Interviewer: The target is an ASCH domain-containing protein, possibly just one domain of it, and the binder is a nanobody.

Target sequence: MDVWAEVEKLQGKTLKTLAQNKPFDVVLVGTQRVIVRPHVRGVERPIRREAIEDAFGELAMRGELTRSEIQERYSNFNPAYVAAILAALPGVTYSLNPIRLRHQAAR

Starting nanobody: EVQLVESGGGLVQAGGSLGLSCSASGLTSNTAFIGWYRQAPGKQREFVARIFSSGKIDYADTVKGRFTISRDNAKNTVYLQMNSLKPEDTAVYYCSSVNRNADYYWGQGTLVTVSS

The two are predicted to dock like this:
Amino acid sequence: MDVWAEVEKLQGKTLKTLAQNKPFDVVLVGTQRVIVRPHVRGVERPIRREAIEDAFGELAMRGELTRSEIQERYSNFNPAYVAAILAALPGVTYSLNPIRLRHQAAR
Amino acid sequence: EVQLVESGGGLVQAGGSLGLSCSASGLTSNTAFIGWYRQAPGKQREFVARIFSSGKIDYADTVKGRFTISRDNAKNTVYLQMNSLKPEDTAVYYCSSVNRNADYYWGQGTLVTVSS
């Protein structure tokens, strides 16, 4: 899967955080960052491409990844938005308590 | 080189109106949108309005129905019409262009003060 090509399809869409269902816009998917904007406050948040791609890489390799692991390893300040973006990709599902992403292995 | 110059800031009473202009130069086909942001003292810079190269327009909820963004392509100028102004709208207003790499370019800002 070309992860960034799938993330680009999210541009212009509104997503929700996984646990609290807080809406945010995917404003622009650029070549090096995605810009998201939470609806409640208008402070835009850039998220590095590497944060999303590297988190997906671990998710694909292990078959699962938690929001806490995303926060610790890939996106200290924006783990809720990274988790929601990954959950919107093909083949990714999630469960709660804790937030845990799962990916259907291609093999 | 992208250059953005804001104008039109000033002092206005609550309930009043003010129009801002942003003269843009050096924009390319790689520009994704141009927009307005604002920053009050001690606060983070926040989104106000933007217009995409496609013509799509977004507004922050706090300004919907009061502010209108528009563009004159012939003059490479973006406008922000601000109506029904409130003291909470007091801020330095920045014009920004954002390219398809998600890089921001900023003007110097123009101060808008809304007195009660």

Numbering runs sequentially along each chain, with no antibody scheme. Where is the site?

Designer: It spans the target's strand residues V27, L28, R33, I35 and R37, and loop residues including T31, Q32 and G42 through E44. The nanobody meets it with both its CDR loops and its framework. Every structure and every gain, loss or tie here is computed, not measured.

Interviewer: Each candidate is compared with the reference, the best design so far. In CDR1, F33 rests against target V27. Tell me if F33E compromises binding.

Designer: Yes, predicted binding is severely compromised. No reliable bound arrangement emerges, probably because a charged carboxylate is a poor substitute for a ring on a hydrophobic patch.

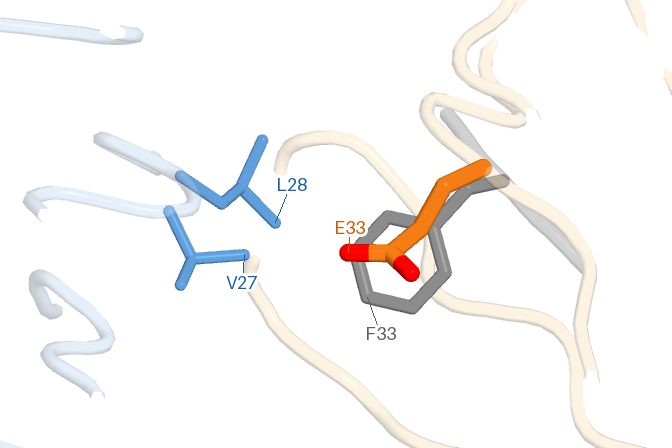
F33E beside target V27 and L28, with the old side chain gray, the new one orange and target residues blue. Only one of the repeated predictions is pictured each time, with dashes for its possible hydrogen bonds; the description keeps to bonds found in a majority of the models.

Interviewer: R50 in CDR2 touches target V27 and forms a salt bridge with target E44, close to the target's positive R37. Does R50K make this a better binder?

Designer: No, a worse one, as modelled. Lysine keeps the bridge and the like-charged neighbor but loses V27, while binder D58 gains a salt bridge to target R37. These contacts alone don't settle why it falls behind.

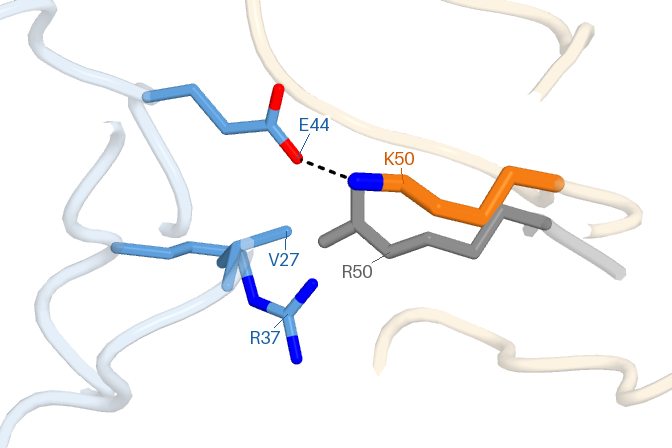
R50K with target V27, R37 and E44.

Interviewer: R100 in CDR3 makes a backbone-to-backbone hydrogen bond with target T31. What is the expected affinity change for R100T?

Designer: None to speak of. Threonine makes the same bond, which presumably has no need of the arginine side chain.

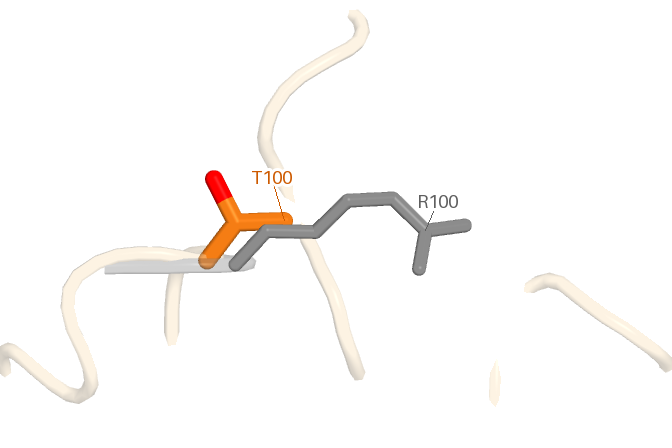
R100T, with no target residue near enough to be drawn.

Interviewer: A32 in CDR1 lies against target L28. Does binding survive A32K intact?

Designer: Yes, and it is predicted to improve, so this candidate becomes the reference. Lysine still contacts L28. Its long hydrocarbon stem may cover the leucine better than a methyl group can, though no new partner appears to confirm an explanation.

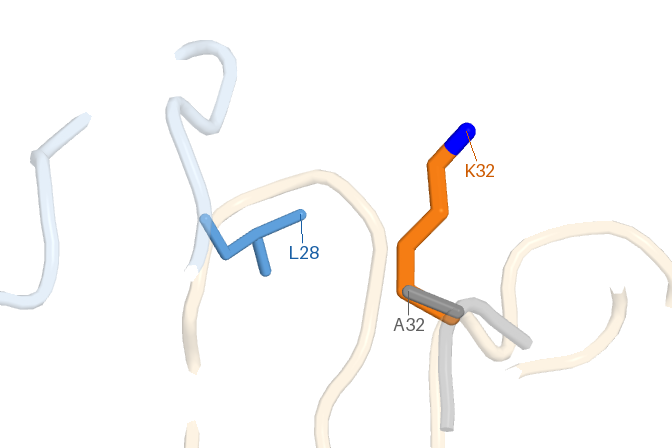
A32K with target L28.

Interviewer: D103 in CDR3 forms a salt bridge with target R33. Is D103V neutral as far as binding goes?

Designer: No, it's computed to be highly detrimental. Valine only grazes R33, and binder N101 loses its contact with target Q32. Removing the arginine's negative partner is the likely cause.

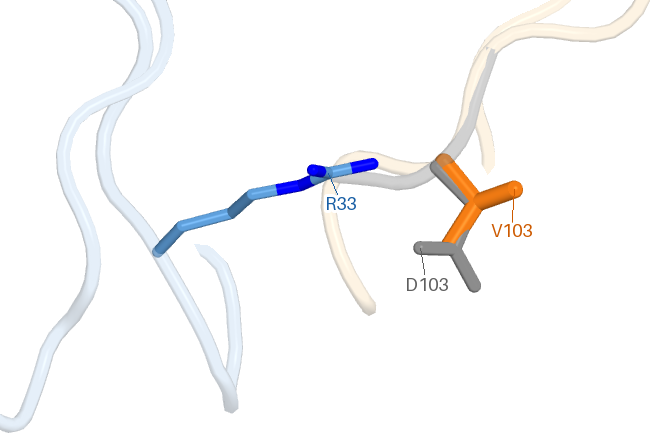
D103V with target R33.

Interviewer: A102 in CDR3 has a backbone hydrogen bond to target R33 and nestles against that residue and target I35. Tell me if A102K compromises binding.

Designer: Yes, badly, in the prediction. The nanobody finds no convincing placement. Lysine is probably too long for this space, and it would bring positive charge near R33.

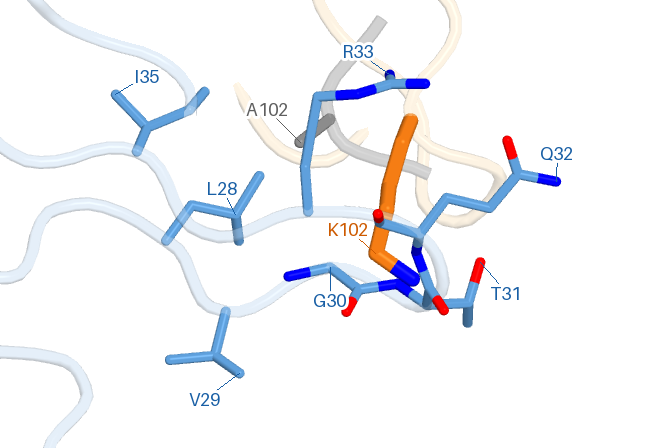
A102K laid onto the earlier design's pose, with target residues including L28, R33 and I35.

Interviewer: F52 in CDR2 only brushes target V27. Does F52Y make the nanobody a better binder?

Designer: No, predicted binding is about the same. Tyrosine also hardly reaches V27, so its hydroxyl seems to add nothing useful.

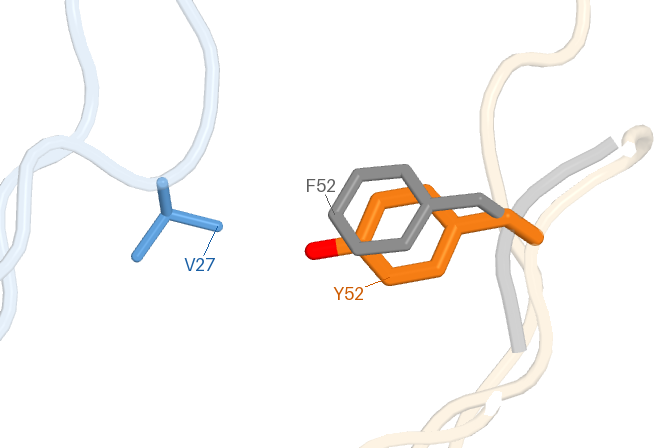
F52Y with target V27.

Interviewer: Back to binder R50, with its contact to target V27 and its bridge to target E44. What affinity change is expected for R50S?

Designer: Essentially none, so the reference keeps arginine. Serine gives up both contacts and just skims target R37. Relief from like-charge repulsion may offset those losses, whereas lysine loses V27 and keeps the repulsion. Either way, this salt bridge looks dispensable.

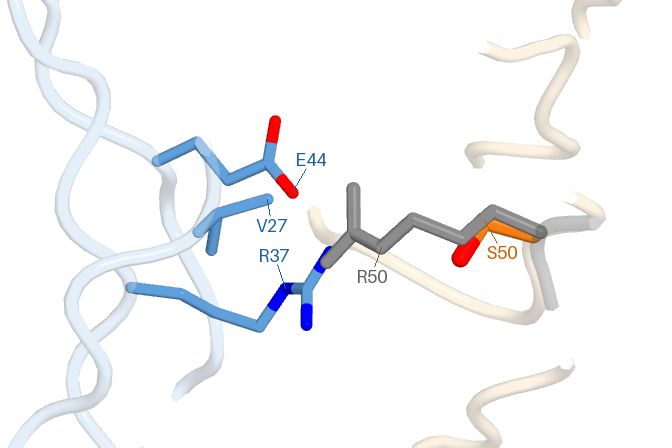
R50S with target V27, R37 and E44.

Interviewer: N101 in CDR3 hydrogen-bonds to target T31 and leans on target Q32. Does binding survive N101A intact?

Designer: Yes, it is modelled as about unchanged. Alanine keeps the Q32 contact without the hydrogen bond, and binder R100 now settles against T31. Either that bond is worth little or the new contact compensates.

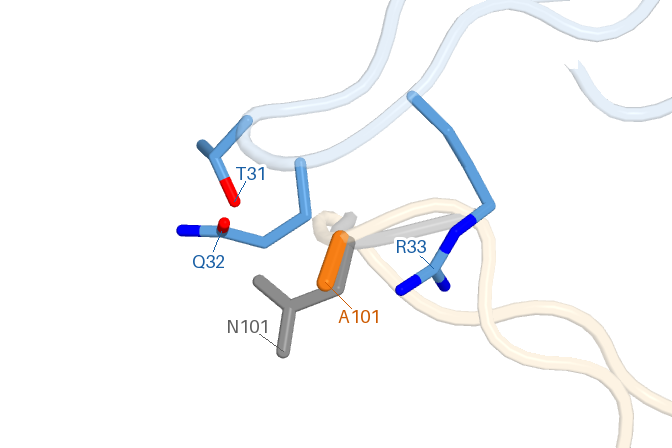
N101A with target T31, Q32 and R33.

Interviewer: Binder R100 meets target T31 through the backbone. Is R100H a neutral swap?

Designer: Yes, neutral by prediction. Histidine preserves the backbone bond, as threonine does, again suggesting that arginine's charge matters little here.

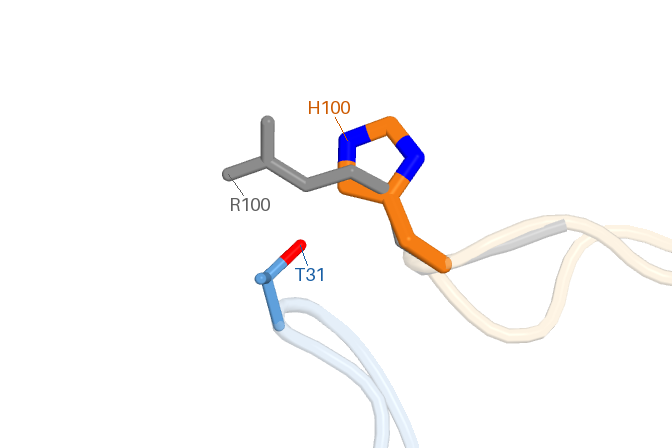
R100H with target T31.

Interviewer: Take binder N101 again, with its bond to target T31 and its contact with target Q32. Tell me if N101P compromises binding.

Designer: Yes, the computed loss is large, and no dependable complex forms. Since alanine is tolerated, the likely trouble is proline itself, which restricts the backbone and lacks the amide hydrogen needed to donate a hydrogen bond.

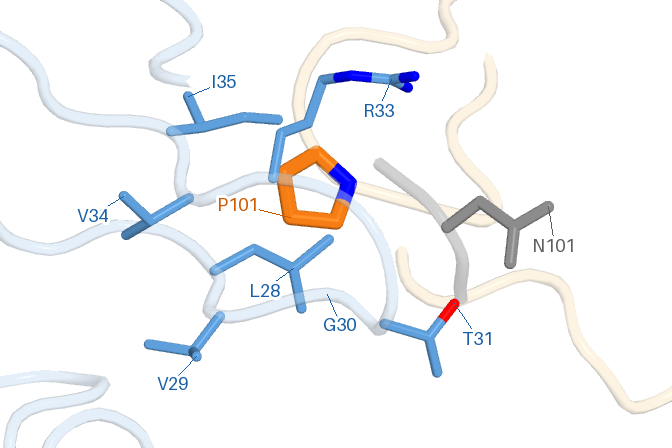
N101P laid onto the earlier design's pose, with target residues including T31, R33 and I35.

Interviewer: Binder A102 sits against target R33 and I35. Does A102Y make a better binder?

Designer: No, a far worse one is predicted, with no trustworthy docking. An uncharged ring fares as poorly as lysine, which points to size as the shared problem.

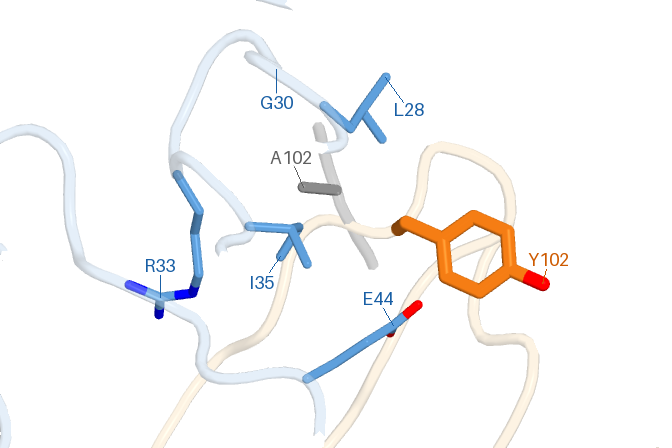
A102Y with target L28, G30, R33, I35 and E44.

Interviewer: Binder D103 pairs with target R33. What is the expected affinity change for D103Q?

Designer: A large decrease. Glutamine scarcely contacts R33. Taken with valine, this suggests that polarity is not enough and the position needs its negative charge.

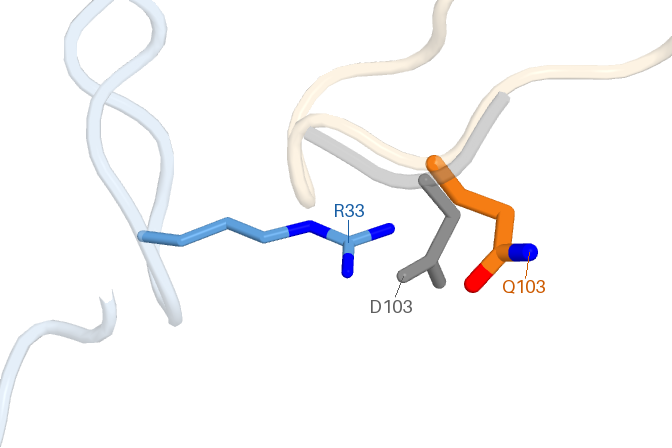
D103Q with target R33.

Interviewer: In the reference, binder F33 lies across target V27 and L28. Does binding survive F33Y intact?

Designer: No, it weakens in the model. Tyrosine retains both contacts, so they don't explain the drop. Its hydroxyl may be costly in hydrophobic surroundings, a milder version of glutamate's problem.

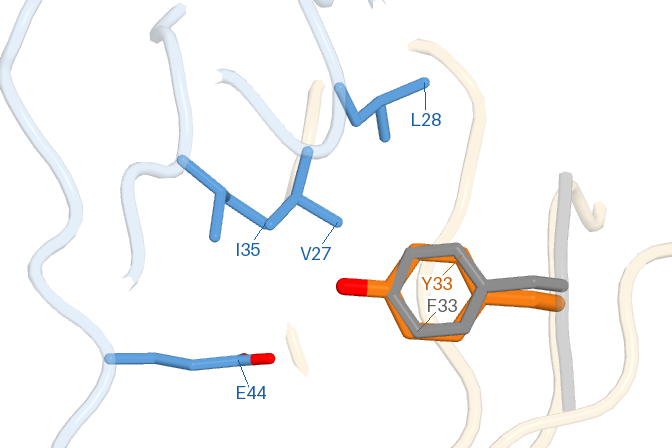
F33Y with target V27, L28, I35 and E44.

Interviewer: Return to binder R100 and its backbone bond with target T31. Is R100Y neutral for binding?

Designer: No, it's predicted to be detrimental. The bond persists, and tyrosine also presses against T31. Perhaps this ring, larger than histidine's, strains the fit of the loop. An added contact is not always a gain.

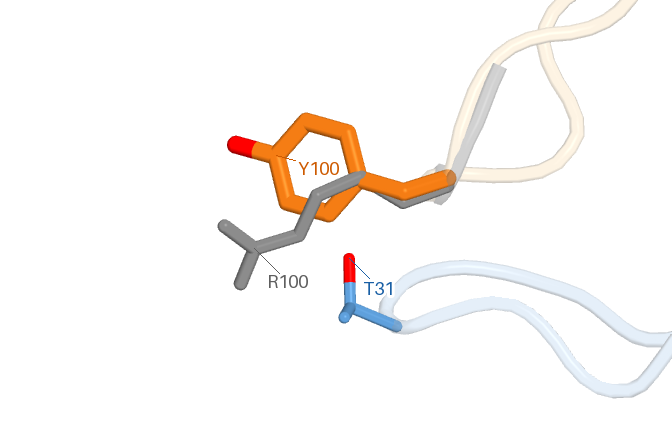
R100Y with target T31.

Interviewer: Binder F52 is only just in reach of target V27. Tell me if F52W compromises binding.

Designer: It doesn't; it strengthens predicted binding, and this candidate becomes the reference. Tryptophan lies against both V27 and L28 of the target, while binder R50 loses its V27 contact. The larger ring system probably spans a gap that phenylalanine and tyrosine leave open.

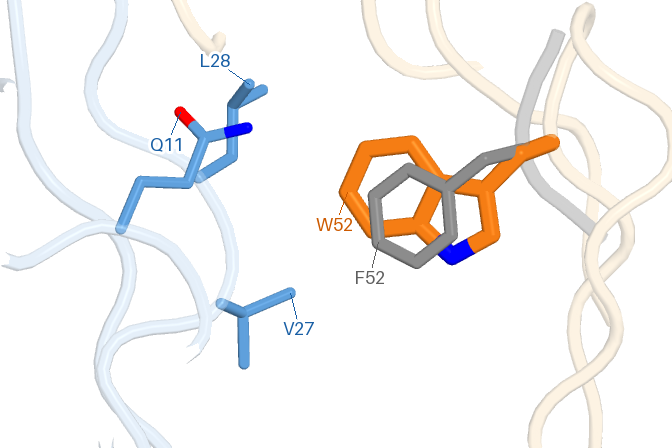
F52W with target Q11, V27 and L28.

Interviewer: Which design is best overall?

Designer: The one carrying A32K and F52W, the only swaps retained. It is predicted to bind far better than the starting nanobody, and its interface is modelled with confidence.

Final nanobody: EVQLVESGGGLVQAGGSLGLSCSASGLTSNTKFIGWYRQAPGKQREFVARIWSSGKIDYADTVKGRFTISRDNAKNTVYLQMNSLKPEDTAVYYCSSVNRNADYYWGQGTLVTVSS

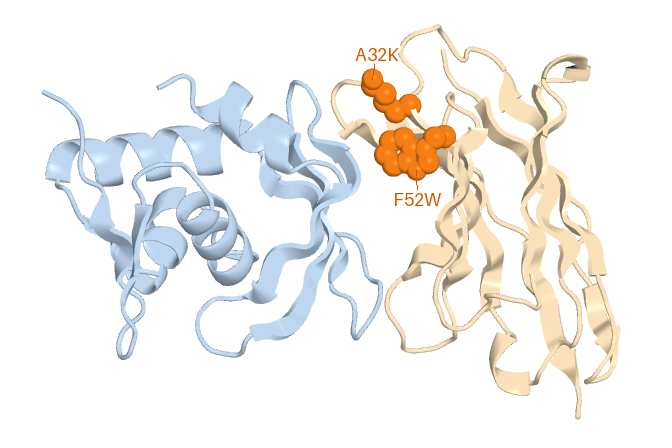
The whole final complex, with the target pale blue, the binder pale orange and the A32K and F52W side chains as orange spheres.

Interviewer: So what does this target want from a binder?

Designer: The predictions favor generous nonpolar cover for target V27 and L28. On the binder, that means tryptophan at 52, phenylalanine at 33 and lysine over alanine at 32. Avoid a carboxylate or a ring hydroxyl at 33.

In CDR3, they favor a backbone that hydrogen-bonds along target T31 to R33, a small alanine at binder 102, and a negative aspartate at 103 to pair with target R33. Avoid proline at 101, bulk at 102 and uncharged replacements at 103. There is more freedom at binder 100, which accepts threonine or histidine but not tyrosine, and at 101, which accepts alanine. In CDR2, position 50 accepts serine but not lysine.

The modelled interface also includes binder Y37 and Y104 hydrogen-bonding to target E44, Y104 against target I35, binder F47 against target R37 and E44, and binder Q44 against target V43. No swap tests these positions, so their individual worth is unknown, but the favored design keeps them all.